# Fitting a minibinder to an ABM domain

The site on this ABM domain-containing protein posed a mixed chemical problem. Hydrophobic side chains lay among arginines, lysines and loops with exposed backbone, so a binder had to cover greasy surface while finding partners for the polar groups beside it.

Target sequence: MTYVSISALAFPRGIEAEIEKRFAERKKAVDAAPGFESFELLRPVEGEDRYLVVTRWDSQANYEKWDATRNPDAHTEDSKRGMSVEVSGFELVQHDE

Starting minibinder, 91 residues: SKLAERMEAKLEKAGKEFYKKEGVPILGPLEVGSLYIDIDPPPYFFILVQDGEALAAVEVEEEDLTEKNFDAQVEKQIAKMEAKLRARLAQ

The predicted pose of the binder on its target:
Amino acid sequence: MTYVSISALAFPRGIEAEIEKRFAERKKAVDAAPGFESFELLRPVEGEDRYLVVTRWDSQANYEKWDATRNPDAHTEDSKRGMSVEVSGFELVQHDE
Amino acid sequence: SKLAERMEAKLEKAGKEFYKKEGVPILGPLEVGSLYIDIDPPPYFFILVQDGEALAAVEVEEEDLTEKNFDAQVEKQIAKMEAKLRARLAQ
């Protein structure tokens, strides 16, 4: 089952261009991880104020194997200073083209 | 992380000292926070914040934020943050 991970990035106003530039320059190391399918960055326009990093995987198990290789500090929340990373996971139950 | 928290403290002190040295009144808290972004290689962004606005941000690669490299990274990132703050004042 295709698994979709969405990371919601909250940060203070004024650094949007720097964040987007960093994503544009990424080395794509995660793209070589077993089961990786796609990477998308969504800029908020309406209804959501956070940037969304959307990754798709051929299974939740392969996502979790990759996630386990990462720094465990990736989930530090600092709501007082307006900075957070919130991760949500989904199964893709319908895809129409 | 403990290293990210130590860097936040160093950069926050440097940001406050920068404005004090420039004779610019600080109207409210100046704080530095960090944002770890899960992109490759994953960076820490250290962001000087006042009143919900980012005054400056500097990037440190995760692989460079180590006990071995910490003191050198502090010096480097303070210089980068000061340069960004100076450019902001020139506007």

Every structure and binding effect here came from computation, and none was measured. In the starting model, binder L35, I37, I39, F45 and I47 lay against a hydrophobic surface that included target F11, I19, F23 and M83, while acidic binder residues paired with target R22, R26, R70 and R81. All substitutions were in the binder, and each mutant was built on and compared with the best design so far.

## Strand 1 and the target's R81–M83 loop

The predicted effect of E8Y+L35V on affinity was detrimental. In helix 1, binder E8 had formed a salt bridge with target R81, whereas tyrosine found no steady partner. On strand 1, the shorter V35 kept target M83 but no longer reached F11. Either loss could have mattered, and the starting design was retained.

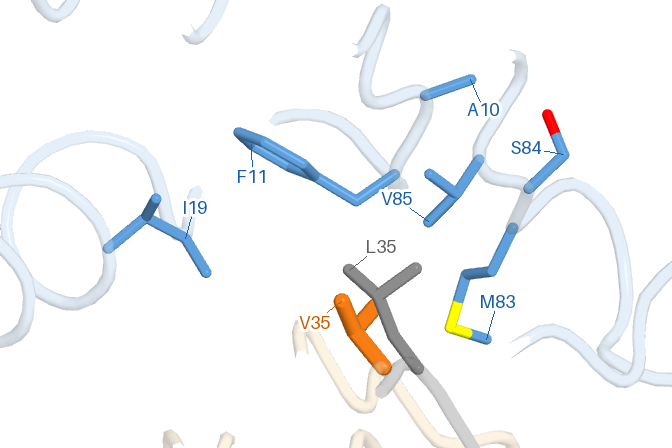
L35V near target F11, I19 and M83, with the old side chain gray, the new one orange and target residues blue. Only one of the repeated predictions is pictured each time, with dashes for its possible hydrogen bonds; the discussion ignores those that don't recur across predictions.

The G33A+Y44L mutant showed essentially unchanged predicted binding. Alanine's methyl group on strand 1 settled against target R81 and M83, which glycine had only grazed. On strand 2, leucine could not replace the hydrogen bond from binder Y44 to target N71. Gains and losses may have canceled, and neither substitution was kept.

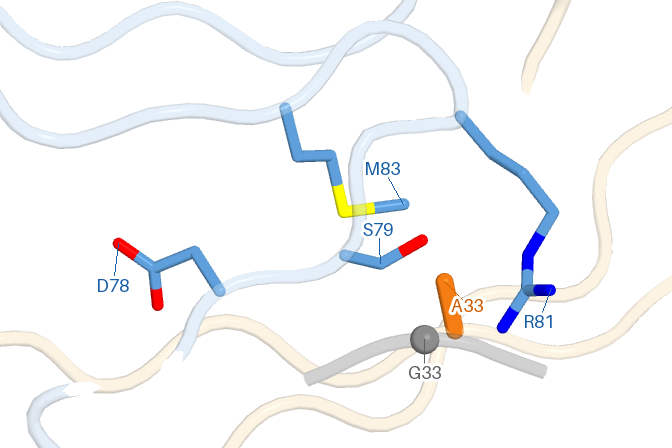
G33A beside target D78, R81 and M83.

## The binder's sheet and connecting loops

With I39F+I47L, the binder was expected to bind less strongly. The new phenylalanine, in the loop after strand 1, still touched target F23 and F39 but lost the isoleucine's contact with target R22. On strand 2, L47 kept the same partners, target P12, I15 and M83. Both substitutions preserved hydrophobicity, so shape may have been the difficulty. The mutant was dropped.

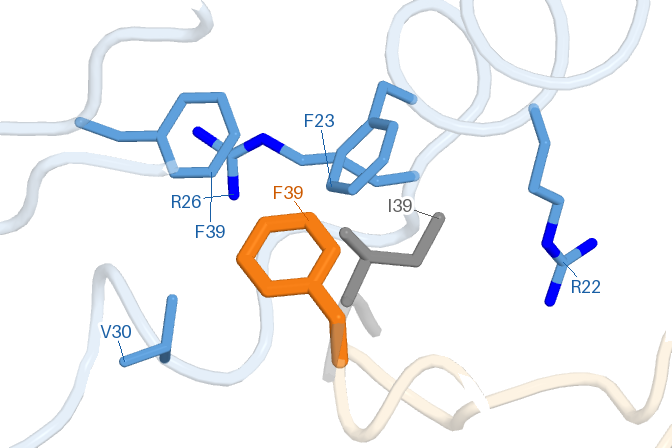
I39F among target R22, F23, V30 and F39.

Following I37P+E59G, modelled binding was far weaker, and the pair was discarded. Proline at binder position 37 exchanged target I19 for L9 while keeping F23, and glycine on strand 3 gave up the E59 salt bridge to target R22. Proline lacks a backbone NH and glycine is very flexible, so either might have unsettled the sheet.

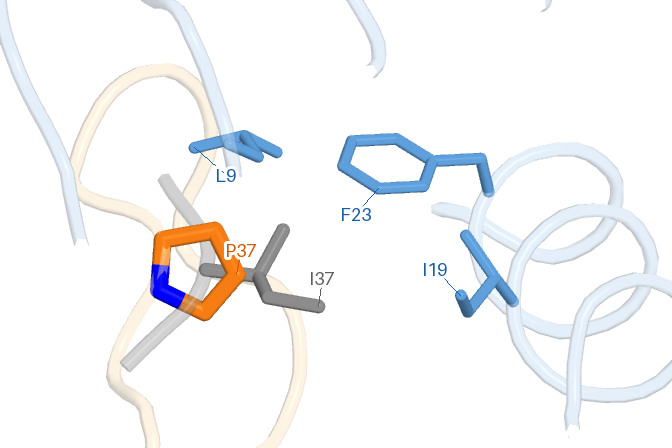
I37P beside target L9, I19 and F23.

The predicted consequence of S34D+G52V was greatly weakened binding. Binder S34, on strand 1, had only brushed target M83, and G52, in a loop, had only brushed target P12 and R13. The mutant could not be placed reliably on the target, so there were no new contacts to interpret. Valine may have strained a turn suited to glycine. The starting design remained in place.

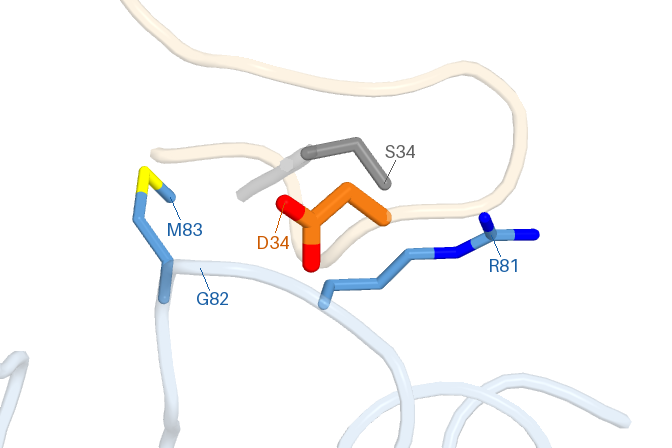
S34D near target R81, G82 and M83.

## Target R22 and the surrounding interface

The computed effect of P43S+M81L on affinity was beneficial. On strand 2, binder P43 had rested against target R22, and serine now hydrogen-bonded to it. The backbone of binder I39 also bonded to R22, and I37 packed against it, suggesting a better fit around the arginine. Binder position 81, in helix 2, had no steady target contact before or after, though an effect through the fold was possible. This mutant became the best design so far.

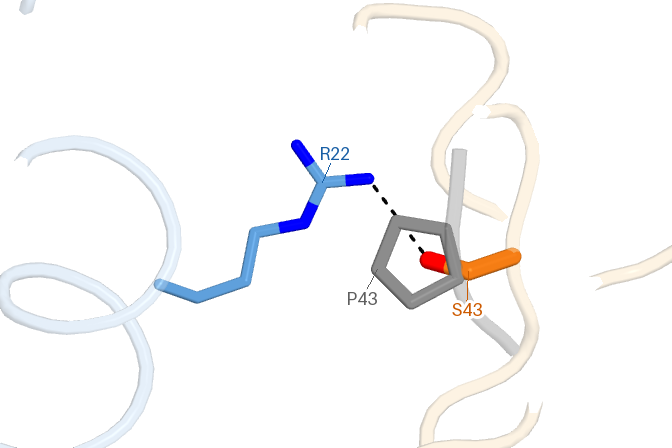
P43S next to target R22.

The V32D+S43M mutant showed much poorer predicted binding and was set aside. On strand 1, binder V32 had scarcely reached target R81, and aspartate formed a salt bridge with target K80. Methionine packed against target R22 and F23 but gave up the serine's hydrogen bond, and binder I37 and I39 lost their hold on R22. That loss was a plausible cause, as was placing aspartate, a poor strand former, in the sheet.

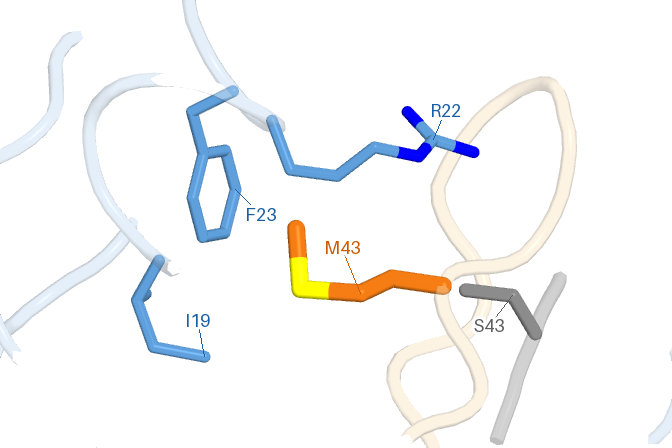
S43M beside target I19, R22 and F23.

When edited by D51L+V60I, the binder was predicted to bind far less strongly. Neither the loop position 51 nor the strand 3 position 60 touched the target steadily in either design. The binder nevertheless shifted on the target, and its I37 and I39 again let go of target R22. Local contacts did not explain this, and the mutant was not kept.

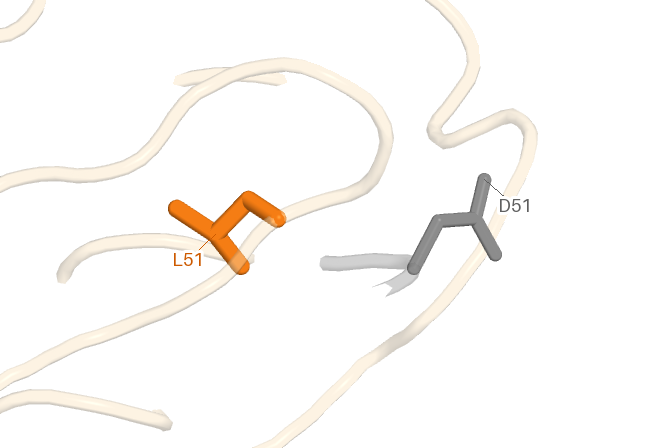
D51L, with the old binder laid onto the new pose and no target residue close enough to draw.

Following I39G+V49P, expected binding fell sharply. Binder I39 had packed against target V30, F39 and W66, whereas glycine merely grazed target A29. On strand 2, proline lost the valine's contact with target P12, and the whole binder moved. Removing a hydrophobic anchor and putting proline in a strand were both plausible causes. The pair was discarded.

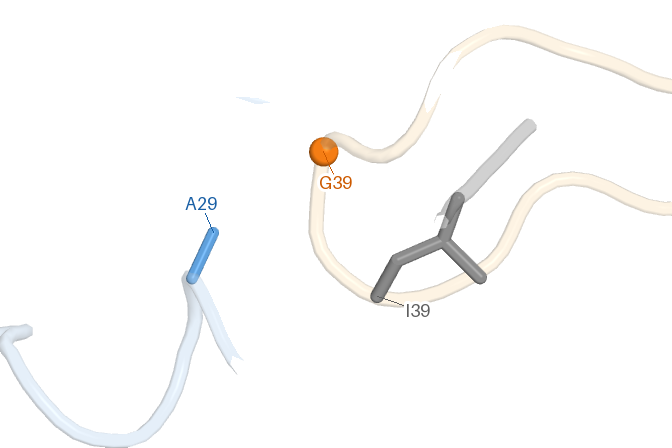
I39G near target A29, with the old binder laid onto the new pose.

The modelled consequence of P41E+E59K was strengthened binding. In the loop, binder E41 kept the proline's backbone hydrogen bond to target R22, packed against target R26 and K27, and bonded to the K27 backbone. An acidic side chain plausibly suited this basic stretch. On strand 3, K59 packed against R22 in place of the old salt bridge, which was therefore dispensable here. Both substitutions were carried forward in the new best design so far.

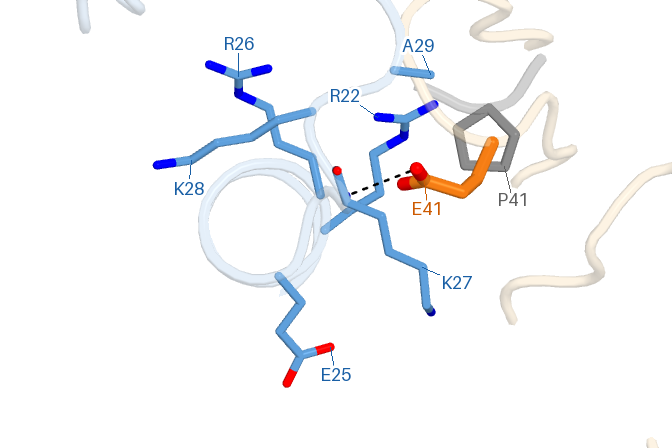
P41E beside target R22, R26 and K27.

## Strand 1 and the loop facing target R70

The predicted effect of E31Q+A56R on affinity was detrimental. On strand 1, neutral glutamine lost the salt bridge from binder E31 to target R81. On strand 3, alanine had skimmed target I15, and arginine did little more, brushing I15 and E18 without forming a salt bridge. The lost charge pair was the simplest explanation, though it was not tested alone. Neither substitution was kept.

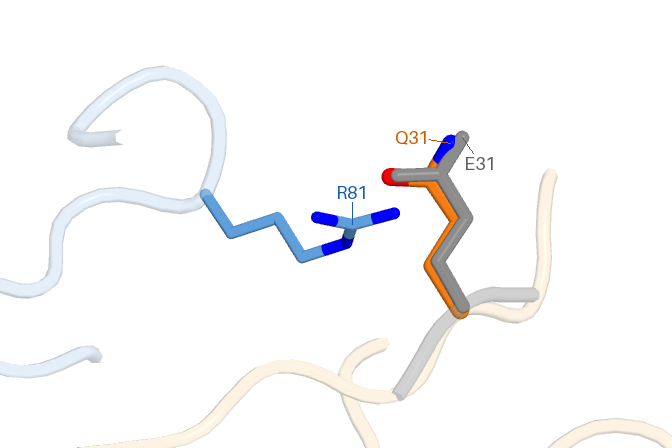
E31Q next to target R81.

The V32D+D38S mutant showed far poorer computed binding and was dropped. Binder V32 had been at the fringe of target R81, and D38 had formed a salt bridge with target R70. No dependable binding arrangement emerged for the mutant. V32D had now appeared in two large setbacks, which made it suspect, but it had a companion each time.

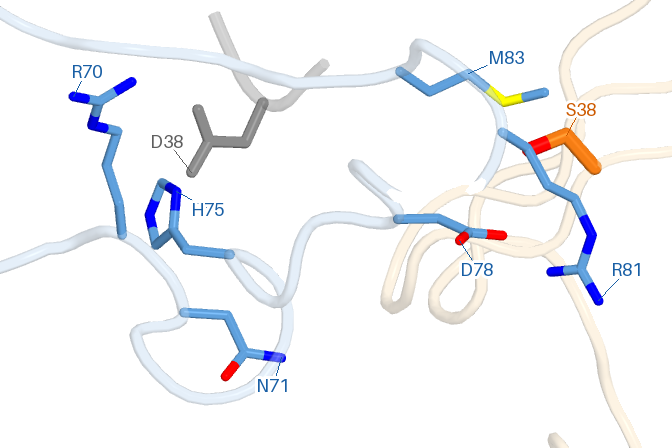
D38S near target R70, N71 and H75, with the mutant laid onto the earlier design's pose.

With K10R+D38P, the binder was expected to bind more strongly. Binder position 10, in helix 1, stayed clear of the target. In the loop, P38 replaced the salt bridge to target R70 with a backbone hydrogen bond. Nearby, binder L35 and Y36 gained packing on target T76 and H75, respectively, and the Y36 backbone bonded to T76. Proline may have held the loop in a favorable shape, and losing the salt bridge alone now seemed unlikely to explain the previous result. This mutant became the best design so far.

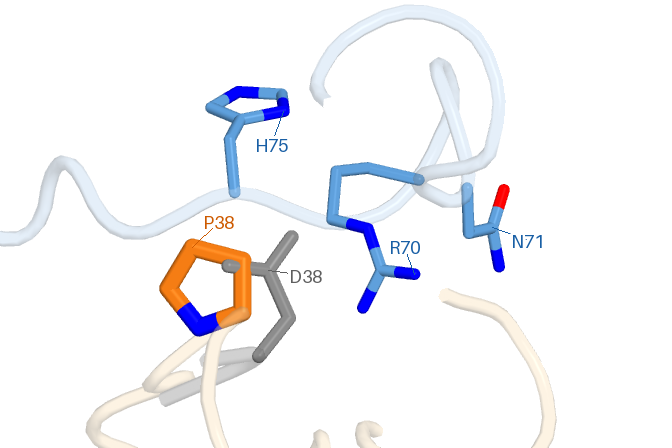
D38P beside target R70, N71 and H75.

## Strands 2 and 3 and the target's E18–R22 helix

Following I47F+A57R, predicted binding was much weaker. On strand 2, phenylalanine added target F11, P12 and I19 to the isoleucine's partners, I15 and M83. On strand 3, R57 traded the alanine's packing on target I15 for a salt bridge with E18. Meanwhile, binder I37 and I39 lost contacts with target R22, suggesting that the added bulk disturbed the fit elsewhere. The mutant was discarded.

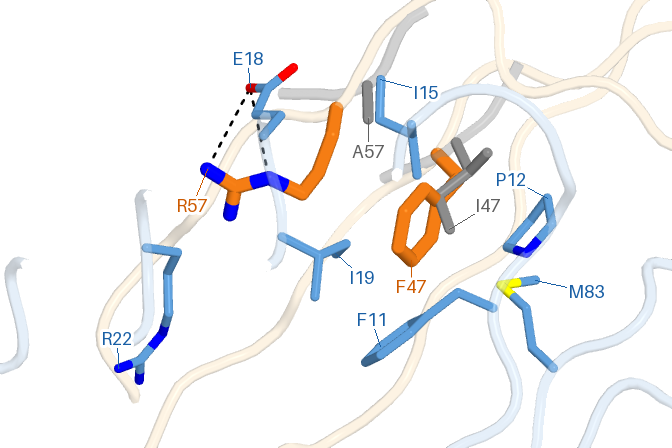
I47F and A57R among target F11, P12, I15, E18 and I19.

The expected consequence of E41R+A54V was greatly weakened binding, and the pair was not kept. Binder R41 still touched target R22 and K27, but it lost the bond to the K27 backbone and brought positive charge to a basic region. On strand 3, valine lost the alanine's packing on target G14 and its backbone pairing with R13, perhaps because a branched side chain prevented close approach.

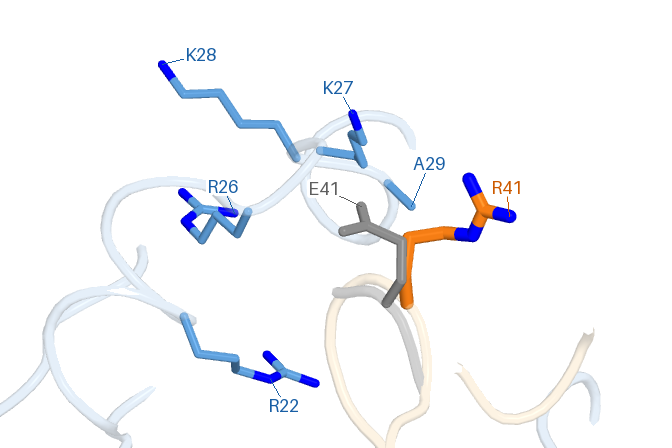
E41R near target R22, R26 and K27.

The modelled effect of P42E+F45K on affinity was strongly detrimental. In the loop, binder P42 had grazed target R22 and R70, and glutamate engaged neither. On strand 2, F45 had covered target E18, I19 and R22. Lysine kept I19 and formed a salt bridge with E18, but its charge lay close to R22, probably a poor exchange for the aromatic ring. The best design so far stood.

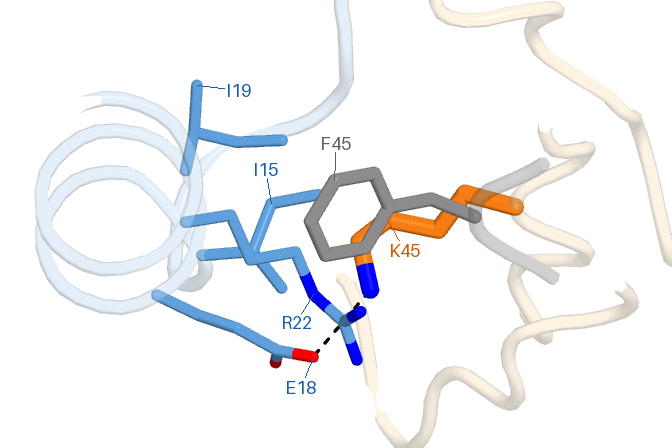
F45K among target I15, E18, I19 and R22.

The P42M+K84N mutant showed poorer predicted binding and was also set aside. Methionine reached target W66 and R70 more fully than proline had, while in helix 2 the salt bridge from binder K84 to target E18 became a hydrogen bond. Binder Y36 also lost target H75 and T76. A weaker charge interaction or a looser loop could have outweighed the new packing.

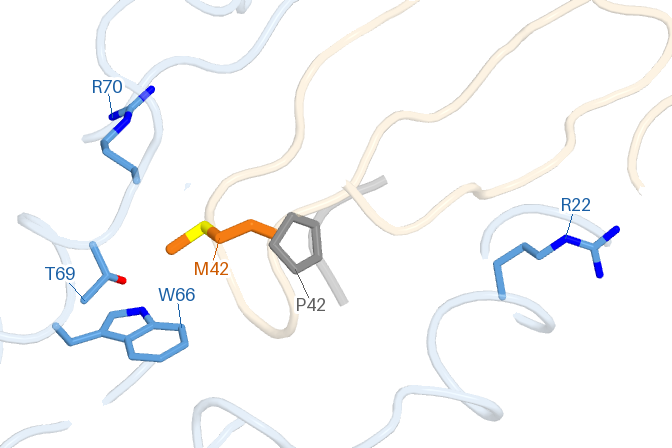
P42M near target R22, W66 and R70.

## What the target wants from a binder

The best design overall carried K10R+D38P+P41E+P43S+E59K+M81L. It was predicted to bind far better than the starting design, with a confidently modelled interface.

Final sequence: SKLAERMEARLEKAGKEFYKKEGVPILGPLEVGSLYIPIDEPSYFFILVQDGEALAAVKVEEEDLTEKNFDAQVEKQIAKLEAKLRARLAQ

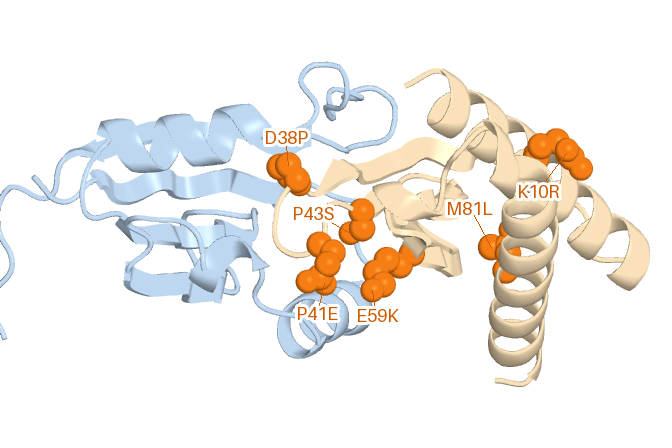
The final complex, with the target pale blue, the binder pale orange and side chains that differ from the start as orange spheres.

Substitutions were always made in pairs, so preferences at single positions remain inferences. The predictions favored a hydrophobic surface of well-fitted side chains: binder L35 on target F11, I37 on F23, I39 on V30, F39 and W66, F45 on I19, I47 on I15 and M83, and V49 on P12. A small residue at binder position 54 suited backbone pairing with target R13.

Target R22 was the polar center. The favored arrangement surrounded it with hydrogen bonds from the backbone of binder residues 39–41 and from a small polar residue, S43, with proline at position 38 and glutamate at 41 shaping the loop. At the edges, the predictions favored acidic binder E8 and E31 facing target R81, D40 facing target R26, and basic K84 facing target E18.

The predictions argued against mutants that removed hydrophobic anchors, added bulk at binder positions 39, 47 or 54, placed proline at 37 or 49 or aspartate at 32 or 34, or put positive charge at 41 or 45. An extra salt bridge or more packing was no assurance of better predicted binding, particularly when the fit around target R22 was lost.